User: I have an 80-residue minibinder aimed at a YchJ-like middle NTF2-like domain-containing protein from Pseudomonadota.

Target: MSLAHCCGPLHGGEAAPDAERLMRSRYSAFVLGNVPYLLATWHRSQRPAELTLEAGAKWLGLDIRQHRVTGADTAEVEFVARFRVGGKAVRQHERSRFVRDDGRWFYVDGDVL

Starting design: MEITLSQLYFYIRAMLRDADKYSIEELEFMIRAIEEELREYRERRRENNGKISSDDNQRFMMMKQMLYLLMSQLDEKKNQ

Folding the sequences together gives this model.
Amino acid sequence: MSLAHCCGPLHGGEAAPDAERLMRSRYSAFVLGNVPYLLATWHRSQRPAELTLEAGAKWLGLDIRQHRVTGADTAEVEFVARFRVGGKAVRQHERSRFVRDDGRWFYVDGDVL
Amino acid sequence: MEITLSQLYFYIRAMLRDADKYSIEELEFMIRAIEEELREYRERRRENNGKISSDDNQRFMMMKQMLYLLMSQLDEKKNQ
């Protein structure tokens, strides 16, 4: 199963139903190099000016540790993502914060764990 | 001390290319420096009621990226 089939409708513009699905779609977008999607799903309050991804990233796995609804329009997702970039295996453990704005979920920022 | 976008770009590429050249002590020092920069960035964001430029957001994102690279390499060296 390809990552595009997992998350293609969301990459095509459908709103993610919750923060966890948005998190999964953003992980696959990082792997696929879909920069426009990553910027579009970043809440404007914390959106970087530009995003350059290293070519050749390989998905090694994503483990959702916890999905916590923190308010009517807020949530947190704790995850461990693993990928290989430039020959280096990278482990990213983060508790990410998400907000729903105008019916759509956005990534805001997160704490490095 | 504020890390510039140009410095972050070069450090990230250097880590991807030459991670094995850094000692545990060097990695720990670099991790502490990035952690301090992230703390200062969050304090500035609070002080400005969340009004932070897109360039500052980019710097924050790149500092987190560098921190993940450094922590991953440190873990690798400690488990060798």
């Amino acid at each position: 199963m390809s990552l595009a089939h997992c998350c293609g409708p969301l990459h095509g513009g459908e709103a993610a139903p919750d923060a966890e699905r948005l998190m999964r779609s953003r992980y696959s977008a990082f792997v696929l190099g879909n920069v426009p999607y990553l910027l579009a799903t970043w809440h404007r309050s914390q959106r970087p000016a530009e995003l350059t991804l290293e070519a050749g990233a390989k998905w090694l796995g994503l483990d959702i540790r916890q999905h916590r609804v923190t308010g009517a329009d807020t949530a947190e997702v704790e995850f461990v993502a693993r990928f290989r970039v430039g020959g280096k295996a990278v482990r990213q453990h983060e508790r990410s914060r998400f907000v729903r704005d105008d019916g759509r979920w956005f990534y805001v920022d997160g704490d490095v764990l | 001390m504020e890390i510039t976008l140009s410095q972050l770009y070069f450090y990230i590429r250097a880590m991807l290319r030459d991670a094995d050249k850094y000692s545990i002590e060097e990695l720990e020092f670099m991790i502490r420096a990035i952690e301090e920069e992230l703390r200062e960035y969050r304090e500035r964001r609070r002080e400005n009621n969340g009004k932070i430029s897109s360039d500052d957001n980019q710097r924050f994102m790149m500092m987190k990226q560098m921190l993940y690279l450094l922590m991953s390499q440190l873990d690798e060296k400690k488990n060798q």

How does the design sit?

Reply: Binder helix 3 makes most of the contacts, running from the target loop around Pro48 to the strands bearing Glu94 and Val112. Helix 2 forms salt bridges with target Asp109 and Asp111, and helix 1 meets target Glu54 and Val85. All structures and outcomes here are computed, with each effect judged from a predicted interface and nothing measured in a lab.

User: What does N57I do in the first round?

Reply: Binder Asn57, in helix 3, hydrogen-bonds to the backbone of target Ser45 and Arg47 and rests against Gln46 and Arg47. The mutation is predicted to strengthen binding and becomes the running best. Isoleucine gives up those bonds and lies against target Gln46 and Pro48, so nonpolar contact probably suits this loop.

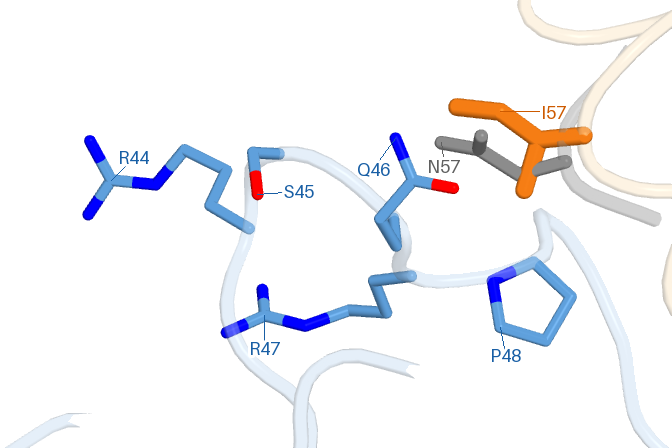
N57I beside target Gln46, Arg47 and Pro48, with the old side chain gray, the new one orange and the target blue. Each close-up shows one of several predicted models, with close polar atoms joined by dashes; the text counts only contacts that most of the models share.

User: What about L16F+Y41P+K64L?

Reply: Binder Leu16 touches target Glu54 and Val85, and binder Tyr41 hydrogen-bonds to target Gln46. Binder Lys64 has polar links to target Glu94, Tyr107 and Gly110. Predicted affinity is far lower, with no reliable placement. Proline may disrupt helix 2, and leucine cannot replace lysine's bonds, but the effects are inseparable.

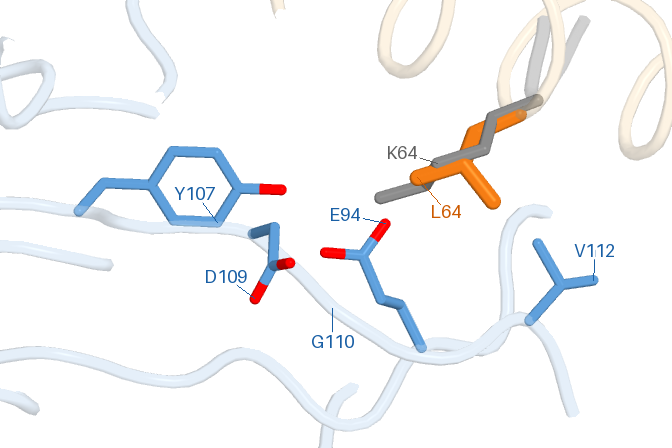
K64L overlaid on the earlier pose, near target Glu94, Tyr107 and Gly110.

User: And I57V+Q65Y+Y68R+L69V?

Reply: All lie in binder helix 3. Ile57 meets target Gln46 and Pro48, Gln65 grazes target Glu54, and Leu69 touches target Val90. Tyr68 covers target Gln92 and Val112 and hydrogen-bonds to Glu94. The calculation strongly disfavors the set and finds no trustworthy pose. Losing the ring and shortening two hydrophobic side chains may leave too little packing.

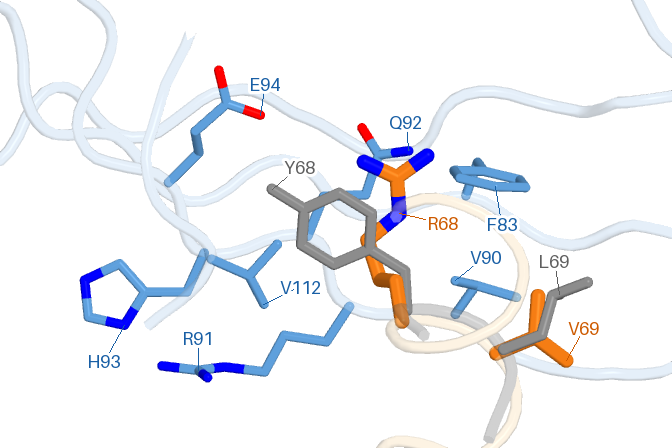
Y68R+L69V overlaid on the earlier pose, near target Val90, Gln92 and Val112.

User: How does Y68W fare by itself?

Reply: It replaces the binder tyrosine that covers those strands and bonds to target Glu94. It scores about level with the running best and is not kept. Tryptophan lies across target Gln92, Glu94 and Val112, its broader ring perhaps offsetting the lost hydrogen bond.

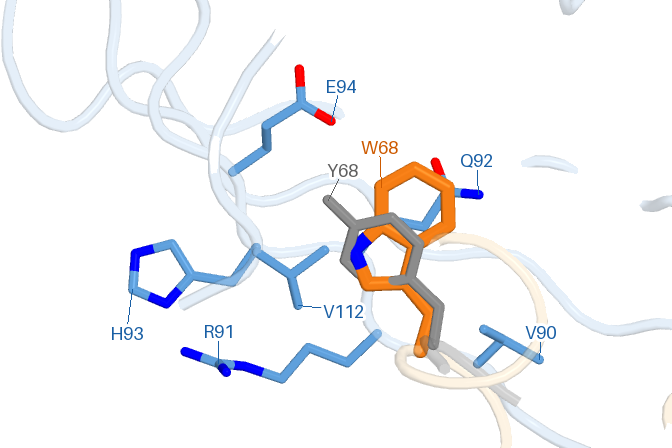
Y68W with target Gln92, Glu94 and Val112.

User: What happens with K64R?

Reply: Binder Lys64 forms a salt bridge with target Glu94, bonds to Tyr107 and the Gly110 backbone, and touches Val112. The mutation is predicted to diminish binding. Arginine keeps everything except the Gly110 bond, whose loss may explain the drop in this design.

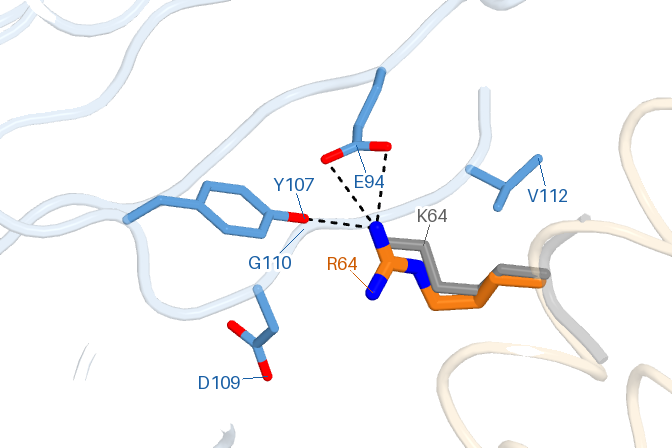
K64R with target Glu94, Tyr107 and Gly110.

User: Next is D20N+R45Y+Q65S+L69M.

Reply: Binder Asp20 pairs with target Lys88, and binder Arg45 with target Asp109 while also bonding to Gln46. Binder Gln65 and Leu69 lie by target Glu54 and Val90, respectively. The variant scores far below the running best and cannot be placed reliably. Removing the charges behind those salt bridges is a plausible cause.

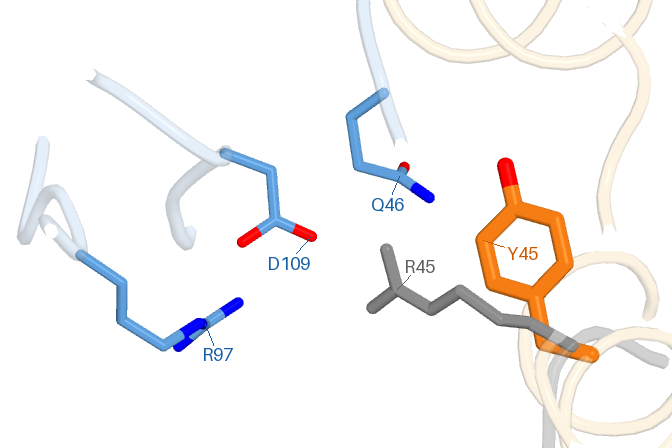
R45Y overlaid on the earlier pose, near target Gln46, Arg97 and Asp109.

User: What about L16K+R45K+M61W+Y68H?

Reply: This alters the binder's Leu16 by target Val85, its Arg45 by target Asp109 and its Tyr68 over the strands. Binder Met61 nestles against target Trp42, Pro48 and Leu51. Predicted affinity is much lower, and the pose is uncertain. A charge beside valine, a smaller ring at 68 or crowding at 61 could each contribute.

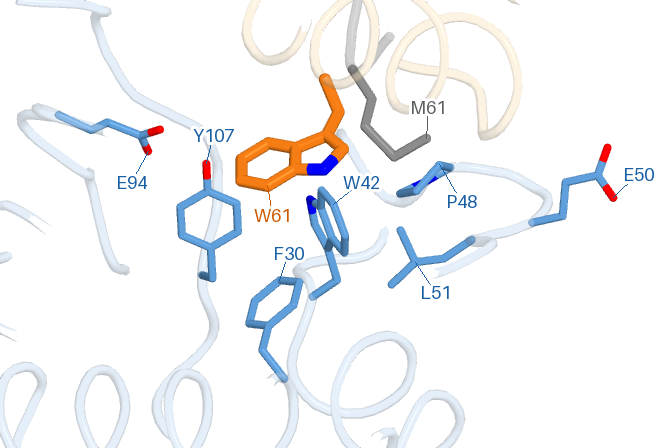
M61W overlaid on the earlier pose, near target Trp42, Pro48 and Leu51.

User: And M61Y alone?

Reply: It replaces the binder methionine in that hydrophobic patch. Predicted affinity is essentially unchanged, so methionine stays. Tyrosine also reaches target Trp42, Pro48 and Leu51, suggesting room for a ring, though binder Ile57 loses touch with target Pro48.

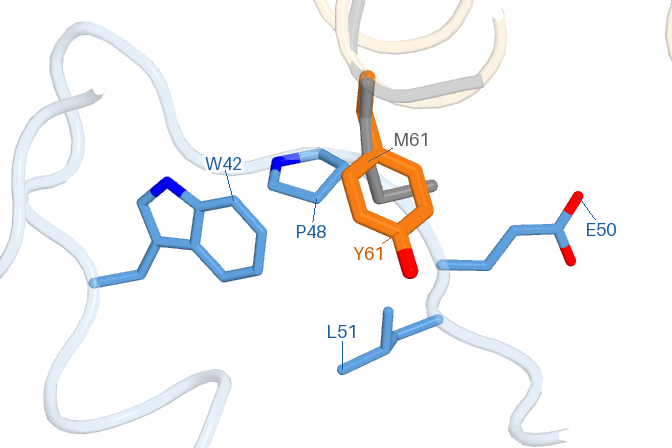
M61Y with target Trp42, Pro48 and Leu51.

User: What does I12Y+L67A+Y68W do?

Reply: Binder Ile12, in helix 1, skims target Glu54. Binder Leu67 and Tyr68 both touch target Val112, with the tyrosine also meeting Gln92 and Glu94. The set is favored by the calculation and becomes the running best.

Binder Tyr12 now rests on target Glu54, Ala67 still reaches target Val112, and Trp68 adds a bond to the target His93 backbone. Helix 1 gains backbone bonds to target Lys88, although binder Lys64 loses its salt bridge. Since Y68W alone is neutral, the gain probably involves the other mutations or the combination.

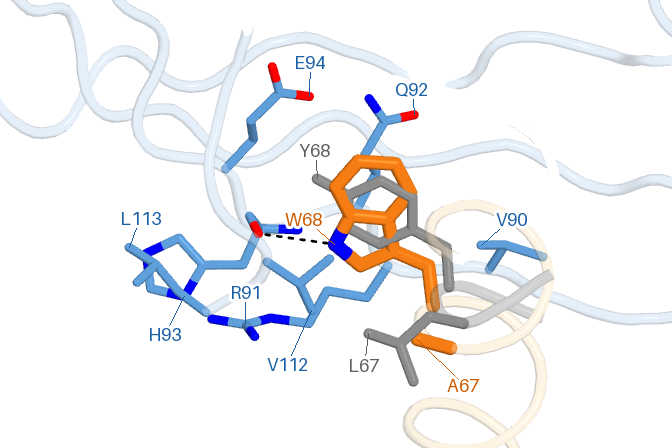
Y68W+L67A with target Gln92, His93, Glu94 and Val112.

User: How about D20Y+Y41Q+A67F?

Reply: Binder Asp20 pairs with target Lys88, Tyr41 brushes target Gln46, and Ala67 touches target Val112. The combination is predicted to weaken binding sharply, leaving no dependable pose. The lost charge pair or extra bulk at 67 may be responsible.

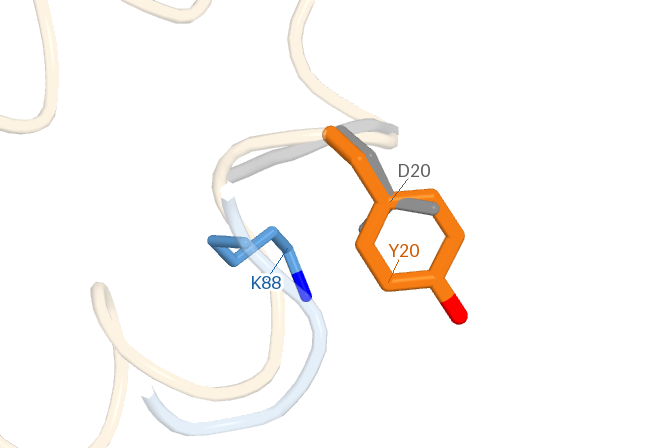
D20Y overlaid on the earlier pose, near target Lys88.

User: And K64S+W68L+L69Y?

Reply: Binder Lys64 bonds to the target Gly110 backbone, Trp68 spans target Gln92, Glu94 and Val112, and Leu69 now leans on target Lys88. This scores far below the running best, with no credible placement. Smaller side chains at 64 and 68 probably leave the strands poorly covered.

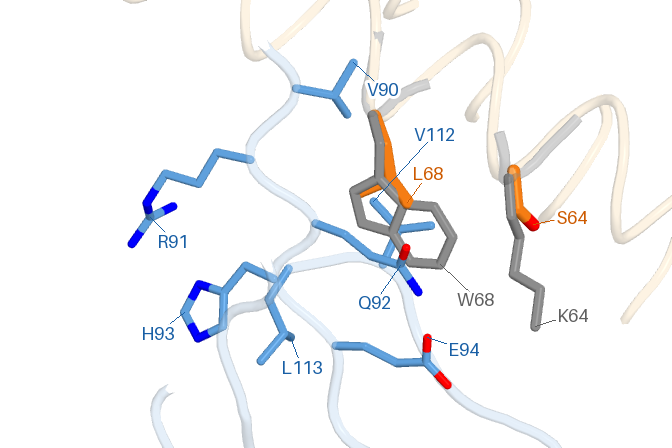
W68L+K64S overlaid on the earlier pose, near target Gln92, Glu94 and Val112.

User: What comes of Y12N+L16H+I57Y+W68V?

Reply: Binder Tyr12 touches target Glu54, Leu16 touches target Val85, Ile57 lines the target's Pro48 loop, and Trp68 covers its strands. The set is heavily disfavored by the calculation, and its position is unresolved. Packing changes on both helices, so no single mutation can be blamed.

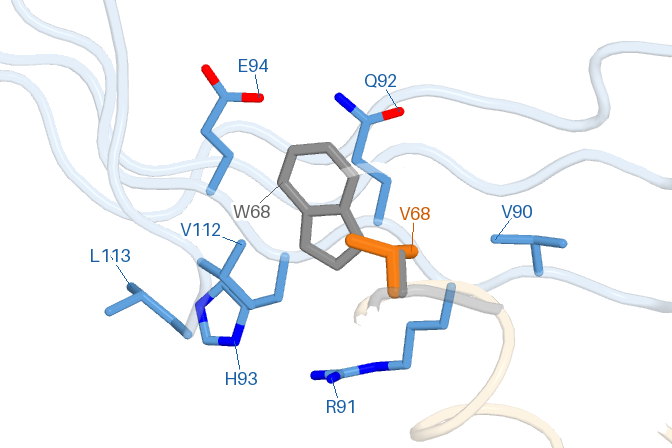
W68V overlaid on the earlier pose, near target Gln92, Glu94 and Val112.

User: What about E43K?

Reply: Binder Glu43, in helix 2, has no lasting contact with the target. The charge reversal is predicted to leave binding about the same and is not kept. Lysine makes no lasting contact either, which likely explains the indifference.

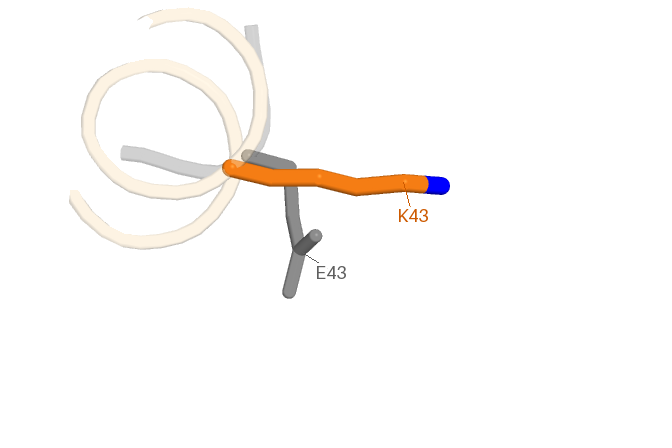
E43K, with no target residue close enough to draw.

User: And I3F+R42K+K64R+M66L?

Reply: Binder Ile3, in a loop, and Met66, in helix 3, make no persistent target contact. Binder Arg42 pairs with target Asp111, and Lys64 meets target Gly110 and Val112. Together the mutations are predicted to boost binding, and they become the running best.

Binder Lys42 keeps the salt bridge, despite lying near positive target Arg97, while Phe3 and Leu66 stay out of contact. Binder Arg64 links target Glu94, Tyr107 and Gly110, including the backbone bond it lacks in the earlier K64R round. Arginine's value may therefore depend on its surroundings, though this round does not isolate it.

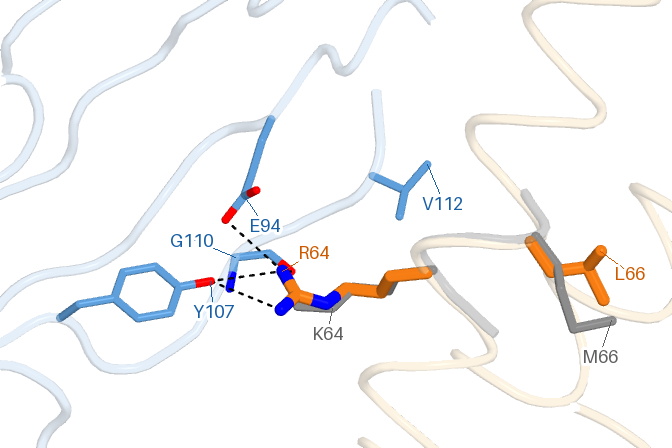
K64R+M66L with target Glu94, Tyr107, Gly110 and Val112.

User: How does R17W+D20E+M61V+S72W fare?

Reply: Binder Arg17 and Asp20 hold target Lys88 by a backbone bond and a salt bridge, respectively. Binder Met61 touches target Trp42 and Pro48, while Ser72 sits against target Val90 and bonds to the Arg91 backbone. Predicted affinity is far lower, with no reliable arrangement. Tryptophan may be too large for serine's place, among other possible causes.

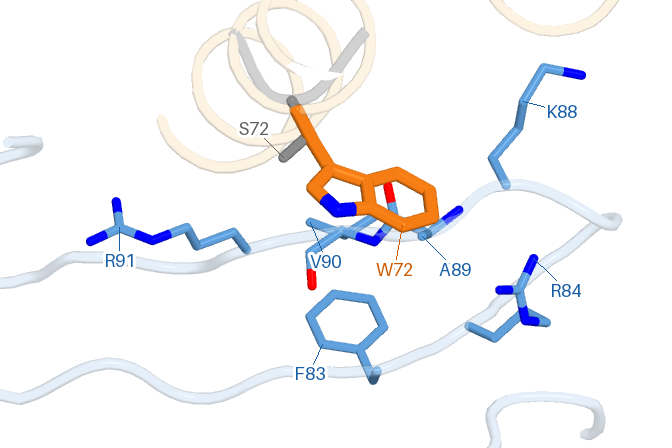
S72W overlaid on the earlier pose, near target Val90 and Arg91.

User: What about M61Q?

Reply: It puts a polar side chain where binder Met61 meets target Trp42 and Pro48. The variant scores about even, and methionine stays. Glutamine retains only the Trp42 contact. Given the tyrosine result too, this position seems fairly tolerant.

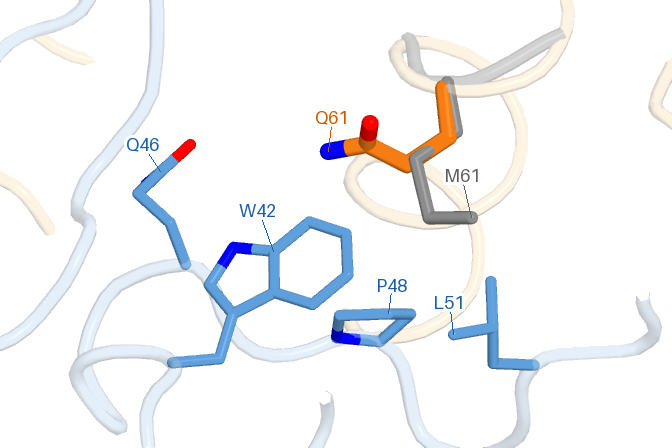
M61Q with target Trp42 and Pro48.

User: And F60R+W68H+S72M?

Reply: Binder Phe60 lightly contacts target Asp109 and Gly110, Trp68 covers the strands, and Ser72 bonds to the target Arg91 backbone. The set is predicted to diminish binding greatly, and no convincing pose emerges. A smaller ring at 68 and greater bulk at 72 may outweigh any attraction between arginine and Asp109.

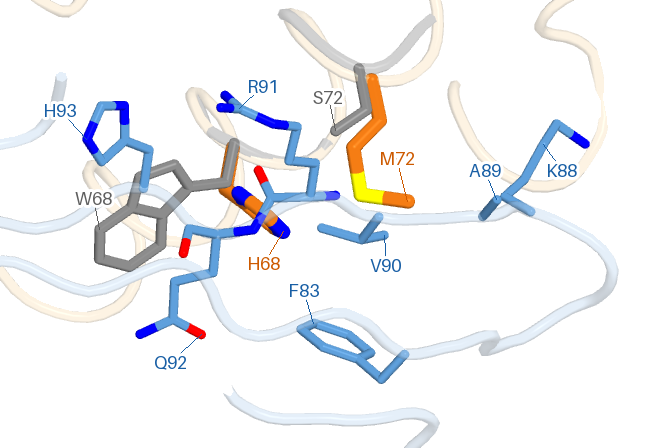
W68H+S72M overlaid on the earlier pose, near target Val90, Arg91 and Gln92.

User: What does S54F do?

Reply: Binder Ser54, in helix 3, only grazes target Ala49. The mutation scores far below the running best. Phenylalanine finds no stable contact, and distant binder Leu16 and Arg17 lose their backbone bonds to target Lys88, while a few contacts form elsewhere. The binder may shift, but the contacts do not clearly explain so large a drop.

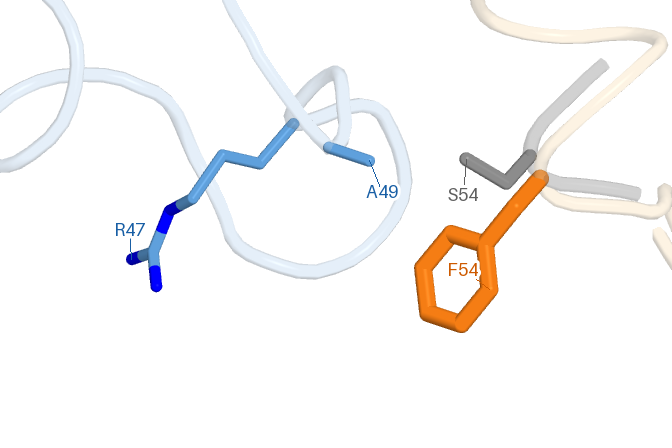
S54F with target Arg47 and Ala49.

User: Which design is best overall, and what does this target want?

Reply: The best carries I3F+I12Y+R42K+N57I+K64R+M66L+L67A+Y68W. Its predicted affinity is far higher than the starting design's, and its interface is modelled with confidence.

Final design: MEFTLSQLYFYYRAMLRDADKYSIEELEFMIRAIEEELREYKERRRENNGKISSDDIQRFMMMRQLAWLLMSQLDEKKNQ

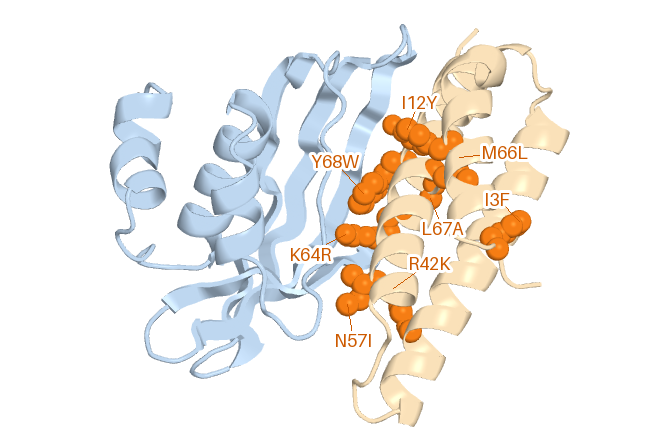
The final complex, with the target pale blue, the binder pale orange and side chains differing from the start as orange spheres.

The predictions favor a binder anchored by helix 3. They prefer isoleucine to asparagine at 57, against the target's Pro48 loop, and a large aromatic at 68, over target Gln92, Glu94 and Val112. Binder position 64 suits a long positive side chain reaching target Glu94, Tyr107 and Gly110, with lysine or arginine depending on context. Position 61, beside target Trp42, accepts methionine, tyrosine or glutamine.

Around that core, the favored design has binder Tyr12 against target Glu54, Leu16 against target Val85 and a small Ser72 against target Val90. Its charges complement the target's: binder Asp20 pairs with Lys88, binder Lys42 with Asp111 and binder Arg45 with Asp109.

The predictions argue against phenylalanine at binder position 54. They also caution against losing the large ring at 68, enlarging 72 or removing the charges at 20 and 45, though those warnings rest only on combined mutations.